The target is a Sel1 repeat family protein from Pseudomonadota, possibly a single domain of it.

Target sequence: MLPLDAGKVMKRQLHTFATLLLLTAPAWGDFDDGQAAYERGDYEAAFVEWLPYAEQGDAHAQHNLGVMYERAFGVPQDYLEAMKWYRLAVDQGFSDARASLNAMYFSGKGVPENSPRR

Starting nanobody (VHH), numbered sequentially along the chain: QVQLQESGGGSVQPGGSLTLSCAASGYLESFLFMGWFRQAPGKENEGVAAIDIGNGETTYADSVKGRFTISRDNAKDTVYLRMNSLKPEDTAIYYCASDGDYSDEDPDELYWGQGTQVTVSS

Folding the sequences together gives this model.
């Protein structure tokens, strides 16, 4: 049974995962801090909060880091790094990351310039 | 290494139709992405249509929506671009591209075919 609520857990997660913190390590406080920082435009803080989750395999965090590198949010723009993070999330079946990666291919980001062959 | 071979280009009148084919030398099922791109004289390469190999979702450039349809034939490892209501501005070299075997390749590269010319003129 999923635990409900985690003390100061962000409101929008209360209805879905209220009991989760009793059964799993309460890591989402730092994850939620990343989301709050992102929403207020503090992209460097968002990156710092999400990086450990992405490194541990959290697909949502991996997708978020991909977006940050693609859009230069809190880090210098790096299309290759963005694609690396997206691919990690794609390997876990994260559909939003798959859409992001295919959009990068389609728009030519992170691929060789106008030369069709190399 | 994946090899891609385009075919089906040619010359048509405005309003005409053509179907391009892109045959892949590898297992199509292991790709994430297959797409058609084009380069008109004096212009940069642009995406035309793409298909997500895993789930079949398609993407189109605004300039071709409703006129072009991308599709695939899994048994032949081939992707198609059906082009209807062709306009002079569709004149270009058309290339297919793919991410190839996802697990073994550099994630930052696409593999490209050699291109097939499409010419639309009265």
């Amino acid at each position: 049974m999923l635990p409900l609520d985690a003390g100061k857990v962000m409101k929008r997660q209360l209805h879905t995962f209220a009991t989760l913190l009793l059964l799993t390590a309460p890591a989402w406080g730092d994850f939620d801090d990343g989301q709050a920082a992102y929403e207020r435009g503090d992209y460097e803080a968002a990156f710092v909060e999400w990086l450990p989750y992405a490194e541990q395999g959290d697909a949502h965090a991996q997708h978020n880091l991909g977006v940050m590198y693609e859009r230069a949010f809190g880090v210098p723009q790096d299309y290759l790094e963005a694609m690396k993070w997206y691919r990690l999330a794609v390997d876990q079946g994260f559909s939003d990351a798959r859409a992001s990666l295919n959009a990068m291919y389609f728009s030519g980001k992170g691929v060789p310039e106008n030369s069709p062959r190399r | 290494q994946v090899q891609l071979q385009e075919s089906g280009g040619g010359s048509v009148q405005p309003g005409g139709s053509l179907t391009l084919s892109c045959a892949a030398s590898g297992y199509l099922e292991s790709f994430l992405f297959m797409g058609w791109f084009r380069q008109a004289p004096g212009k940069e390469n642009e995406g035309v249509a793409a298909i997500d190999i895993g789930n079949g979702e398609t993407t189109y450039a605004d300039s071709v929506k409703g006129r072009f349809t991308i599709s695939r034939d899994n048994a032949k490892d081939t992707v198609y671009l059906r082009m209807n209501s062709l306009k002079p501005e569709d004149t270009a070299i058309y290339y297919c591209a793919s991410d190839g075997d996802y697990s073994d390749e550099d994630p930052d590269e696409l593999y490209w075919g050699q291109g097939t010319q499409v010419t639309v003129s009265s």

All structures and binding outcomes here are computational predictions, and none has been confirmed by measurement.

## Variant 1: L110V

The CDR3 change L110V is predicted to bind much worse than the parent sequence (the best design so far, here the starting one). The binder's L110 rests against target Y105 and V111, whereas the variant cannot be placed reliably on the target. Valine is shorter and branches next to the backbone, so it may fill this hydrophobic site poorly.

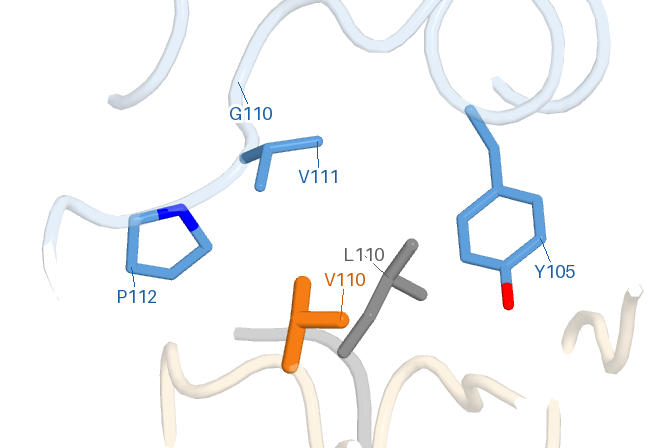
L110V near target Y105, G110, V111 and P112, with the old side chain in gray, the new one in orange and target residues in blue. Each close-up shows one of several predicted models, with close polar atoms joined by dashes; the description keeps to bonds found in a majority of the models.

## Variant 2: F33V

F33V, in CDR1, underperforms in silico. F33 lies against target N102, Y105 and F106, but valine keeps only F106. The binder moves, gaining framework contacts through F37 and V48, while its D52 loses a salt bridge to target R98 and a hydrogen bond to N102. The broad aromatic ring probably helps set the binder's orientation.

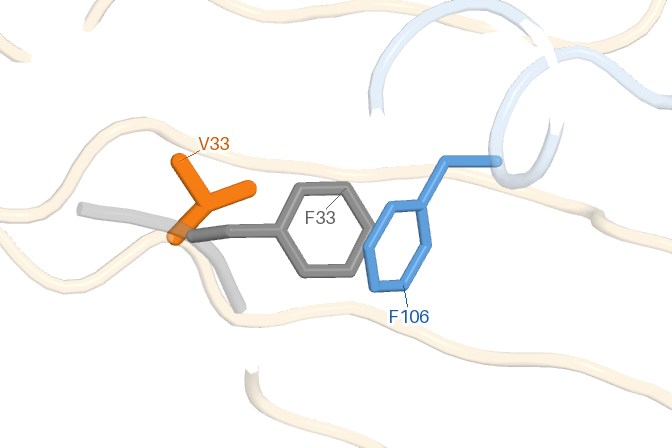
F33V beside target F106, with the old binder superposed on the new pose.

## Variant 3: A50Y

A50Y, in CDR2, comes out behind in the prediction. The methyl group of A50 meets target F106, and with tyrosine no dependable binding mode emerges. Although aromatic rings often pair well, there is probably too little room for another here.

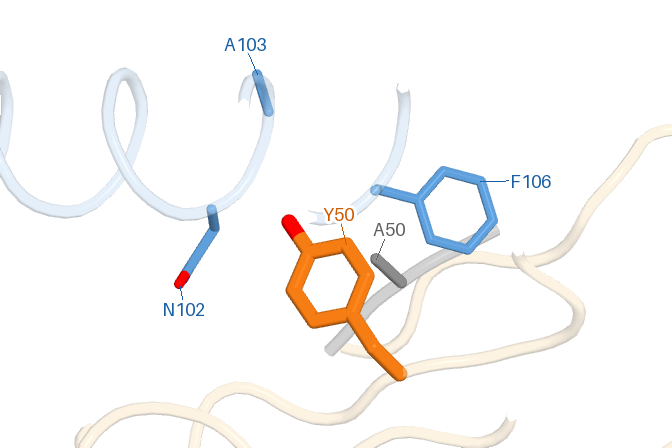
A50Y with target N102, A103 and F106.

## Variant 4: D99E, Y102L, P107N

Together, the CDR3 changes D99E, Y102L and P107N are predicted to be very harmful. In the parent sequence, D99 touches target Y105, P107 touches R87, and Y102 lies against R87 and D91, hydrogen-bonding to the latter. The variant's placement is uncertain. Losing an aromatic ring or a loop-stiffening proline could matter, as could the longer acid, but their effects cannot be separated.

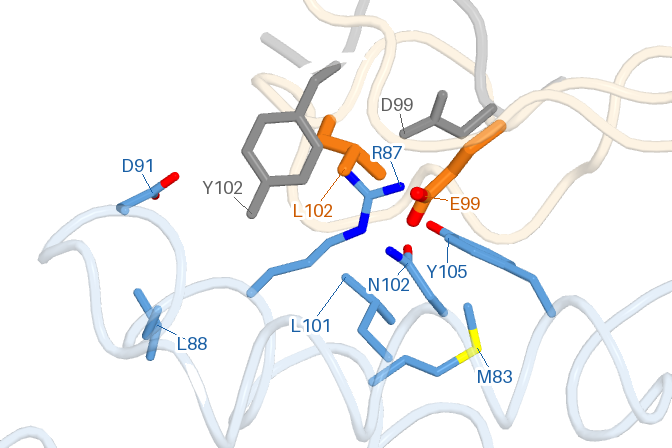
Y102L and D99E near target R87, D91 and Y105, with the variant superposed on the earlier design's pose.

## Variant 5: T59P

With T59P in CDR2, the nanobody is predicted to bind far worse. T59 contacts target F106, and the proline variant yields no trustworthy complex. Proline lacks a backbone NH and restricts the chain, so it may distort the strand that presents this position.

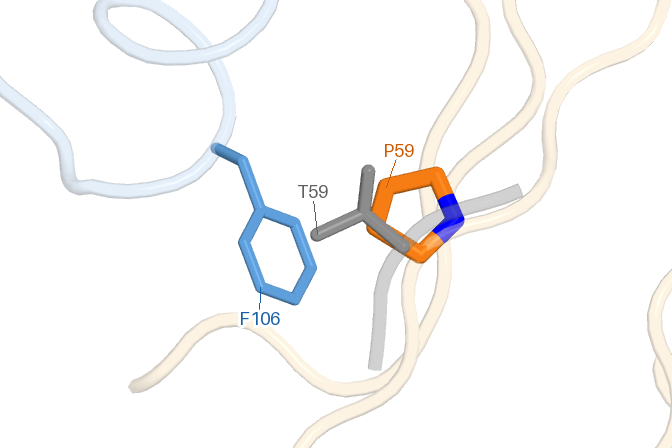
T59P next to target F106.

## Variant 6: G54S

G54S, also in CDR2, is predicted to be harmless, performing about the same as the parent sequence. Glycine and serine both merely graze target R98, which suggests that this edge position has room for a small side chain but gains nothing from the hydroxyl. The change is not kept.

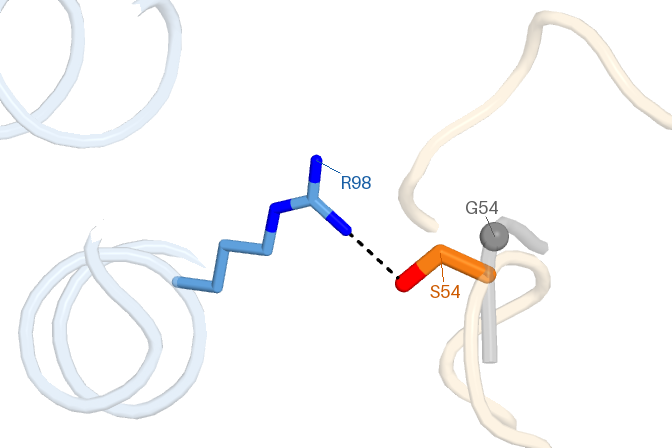
G54S next to target R98.

## Variant 7: T59S

T59S is predicted to bind worse. Serine keeps the hydroxyl but lacks the methyl group of the threonine that touches target F106, and the binder's position becomes uncertain. Considered alongside the proline result, this suggests the site needs both some nonpolar bulk and an undisturbed backbone.

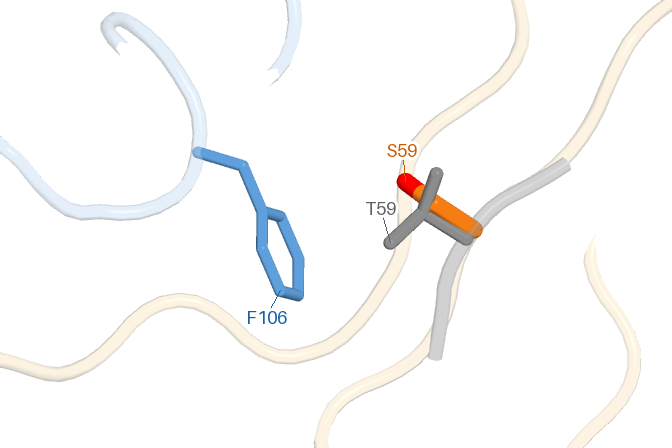
T59S beside target F106, with the variant superposed on the earlier design's pose.

## Variant 8: Y102W

The CDR3 change Y102W outperforms in silico and enters the parent sequence. Tyrosine contacts target R87 and hydrogen-bonds to D91. Tryptophan gives up D91 but stays against R87, forms a backbone hydrogen bond with it, and reaches V90 and L101. The binder's P107 also gains target L80. The larger ring appears to cover a hydrophobic patch on the helices that is worth more than the lost polar bond.

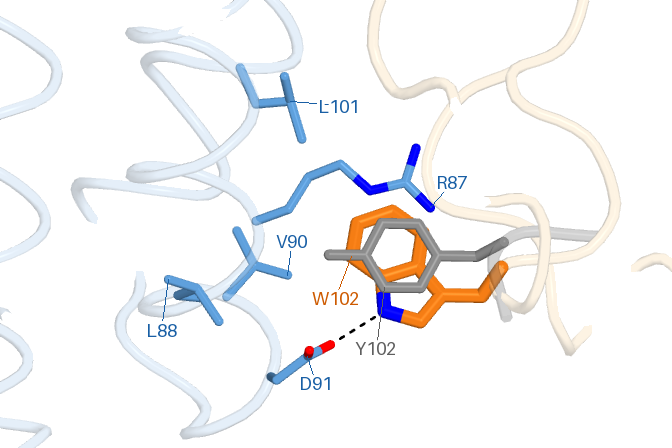
Y102W with target R87, L88, V90, D91 and L101.

## Variant 9: L110I

L110I falls far behind the parent sequence in the prediction. Leucine sits against target Y105 and V111, but its isomer leaves the complex without a reliable arrangement. Since the two are equal in size, shape is the likelier cause: isoleucine, like valine, branches right beside the backbone.

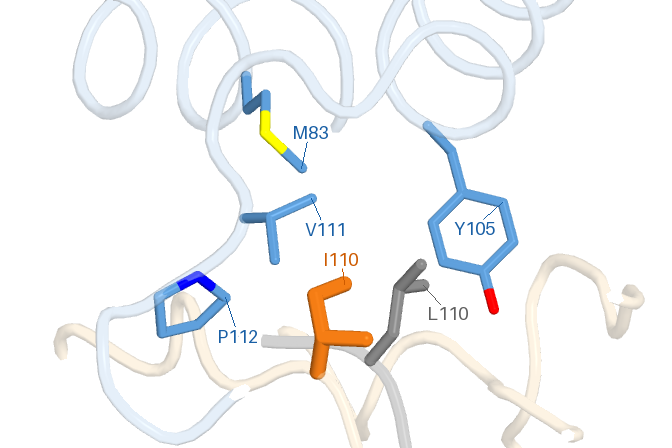
L110I with target M83, Y105, V111 and P112.

## Variant 10: L32I

In CDR1, L32I is predicted to be helpful, and it is carried forward with Y102W. Both side chains touch target R98 and L101, but isoleucine trades the polar N102 for the nonpolar V90. Elsewhere, binder N45 gains target P116 and binder D108 gains M83, while P107 loses L80. Isoleucine's branching plausibly suits the hydrophobic patch that the binder's W102 also covers.

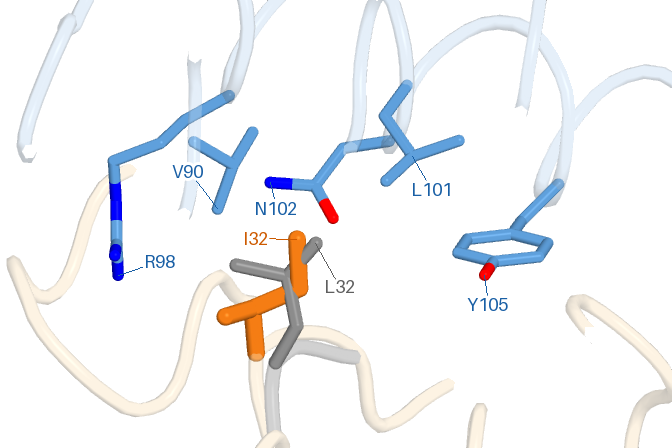
L32I with target V90, R98, L101, N102 and Y105.

## Variant 11: T59L, D108E, L110V

Combining T59L in CDR2 with D108E and L110V in CDR3 underperforms severely in silico. The original residues contact target F106, M83 and Y105, respectively, and the variant has no well-defined placement. L110V alone was already very harmful in the prediction and could account for the result, so little can be concluded about the other two changes.

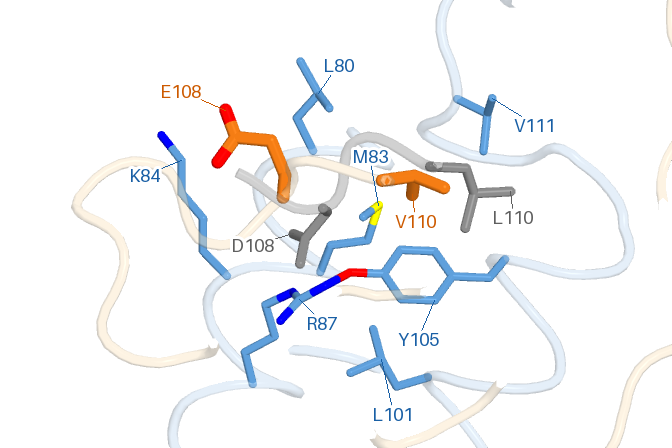
D108E and L110V near target L80, M83, Y105 and V111.

## Variant 12: L110R

L110R is predicted to bind much worse. Arginine still touches target Y105, as leucine does, but the binder settles differently. Its I32, F33 and G35 find new contacts, while F33 loses target F106, N45 loses P116, and D52 loses its hydrogen bond to N102. A long, charged side chain seems to fit this largely nonpolar site only at the expense of contacts elsewhere.

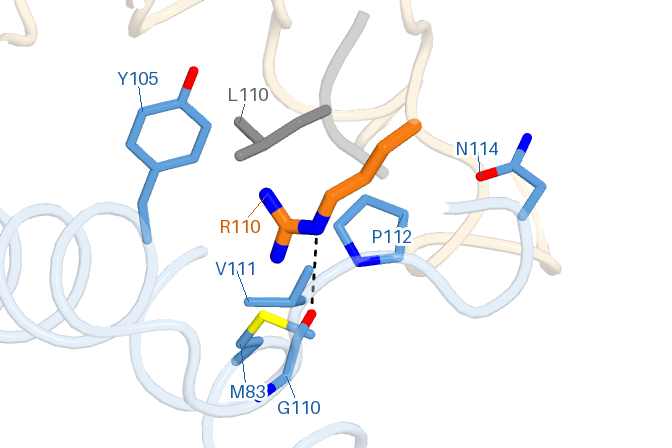
L110R with target M83, Y105, G110, V111, P112 and N114.

## Variant 13: F33L

The prediction puts F33L, in CDR1, far behind. Phenylalanine spans target N102, Y105 and F106, whereas the leucine variant cannot be positioned with confidence. Hydrophobicity without the flat ring appears insufficient, though the contacts do not explain why leucine fares worse than valine did.

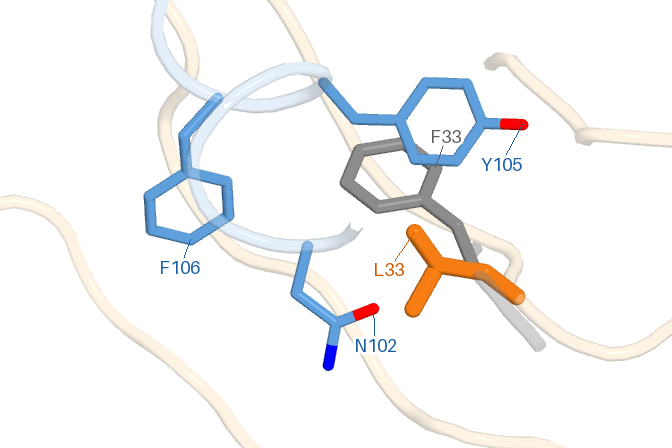
F33L with target N102, Y105 and F106.

## Variant 14: F33I

F33I is also predicted to be harmful, though less severely. Like valine, isoleucine retains target F106 but loses N102 and Y105, and the binder is displaced. Framework F37 and Q39 gain contacts, but both I32 and D52 lose target R98, and N45 loses P116. All three aliphatic replacements point to a need for the aromatic ring.

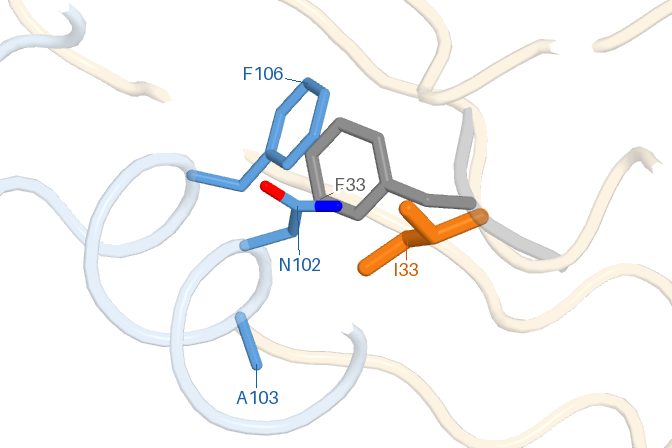
F33I near target N102, A103 and F106, with the old binder superposed on the new pose.

## Variant 15: D52Y, D99N, L110V

D52Y in CDR2, together with D99N and L110V in CDR3, is predicted to bind far worse. In the parent sequence, D52 forms a salt bridge with target R98 and a hydrogen bond to N102, while D99 and L110 touch Y105. No credible complex is obtained for the variant. Tyrosine cannot supply the salt bridge, but the presence of L110V prevents assigning the loss to it.

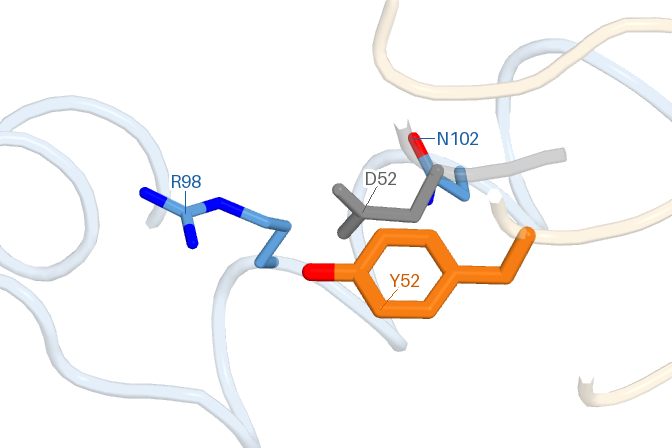
D52Y with target R98 and N102.

## Variant 16: L28T, S30G, D108G

L28T and S30G in CDR1, with D108G in CDR3, come out ahead in the prediction, and all three are kept. Positions 28 and 30 make no lasting target contact before or after. D108 touches target M83, whereas glycine only brushes the surface around L80, M83, Y105 and G110 to P112. Binder P107 regains target L80, and N45 loses P116. Removing a charge beside nonpolar residues may let CDR3 settle better, but no variant isolates any of these changes.

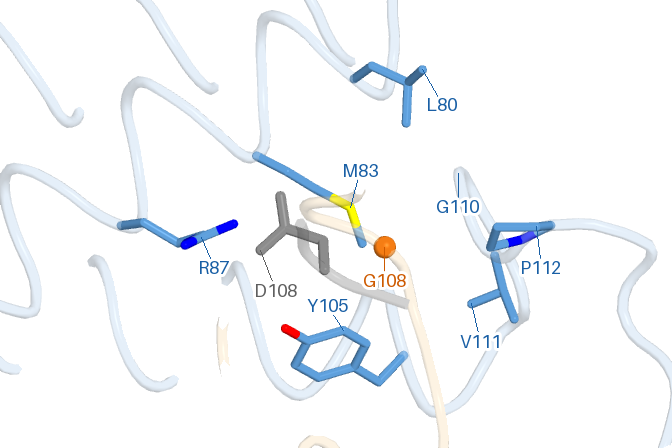
D108G with target L80, M83, R87, Y105, G110, V111 and P112.

## The best design and what the target favors

Variant 16 is the best design overall, carrying L28T, S30G, L32I, Y102W and D108G. It is predicted to bind far better than the starting nanobody, and its interface is modelled with confidence.

Final sequence: QVQLQESGGGSVQPGGSLTLSCAASGYTEGFIFMGWFRQAPGKENEGVAAIDIGNGETTYADSVKGRFTISRDNAKDTVYLRMNSLKPEDTAIYYCASDGDWSDEDPGELYWGQGTQVTVSS

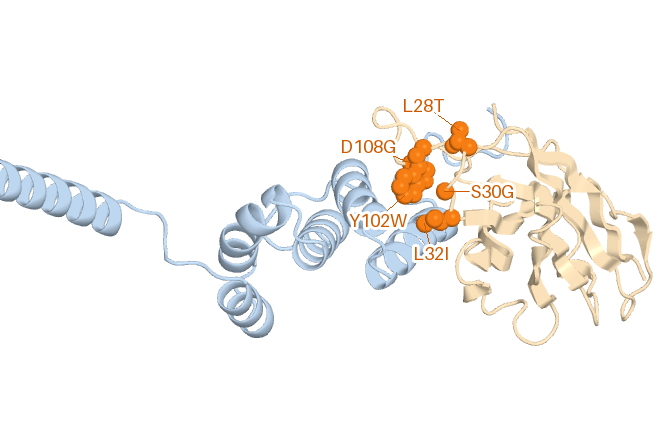
The whole final complex, with the target in pale blue, the binder in pale orange and side chains that differ from the start as orange spheres.

The predictions favor close-fitting side chains around the target's helical Y105 and F106. The binder is best served by aromatic phenylalanine at 33, small alanine at 50, threonine at 59 and leucine at 110, with F37 and D99 adding contacts. On the neighboring patch of target R87, V90 and L101, they favor tryptophan at binder position 102, joined by isoleucine at 32 against V90 and L101.

Around this core, the binder's acidic D52 pairs with target R98 and N102, and P107 lies along target L80, M83, K84 and R87. Framework Y95 and W112 meet the target's loop at P116. These contacts look worth preserving, although none was tested alone. Glycine at binder position 108 is favored only as part of a combination.

The predictions argue against aliphatic residues at binder position 33, a bulky ring at 50, proline or serine at 59, and valine, isoleucine or arginine at 110. Chemical similarity is a poor guide on this surface: swapping leucine for isoleucine is predicted to help at 32 and to be very harmful at 110.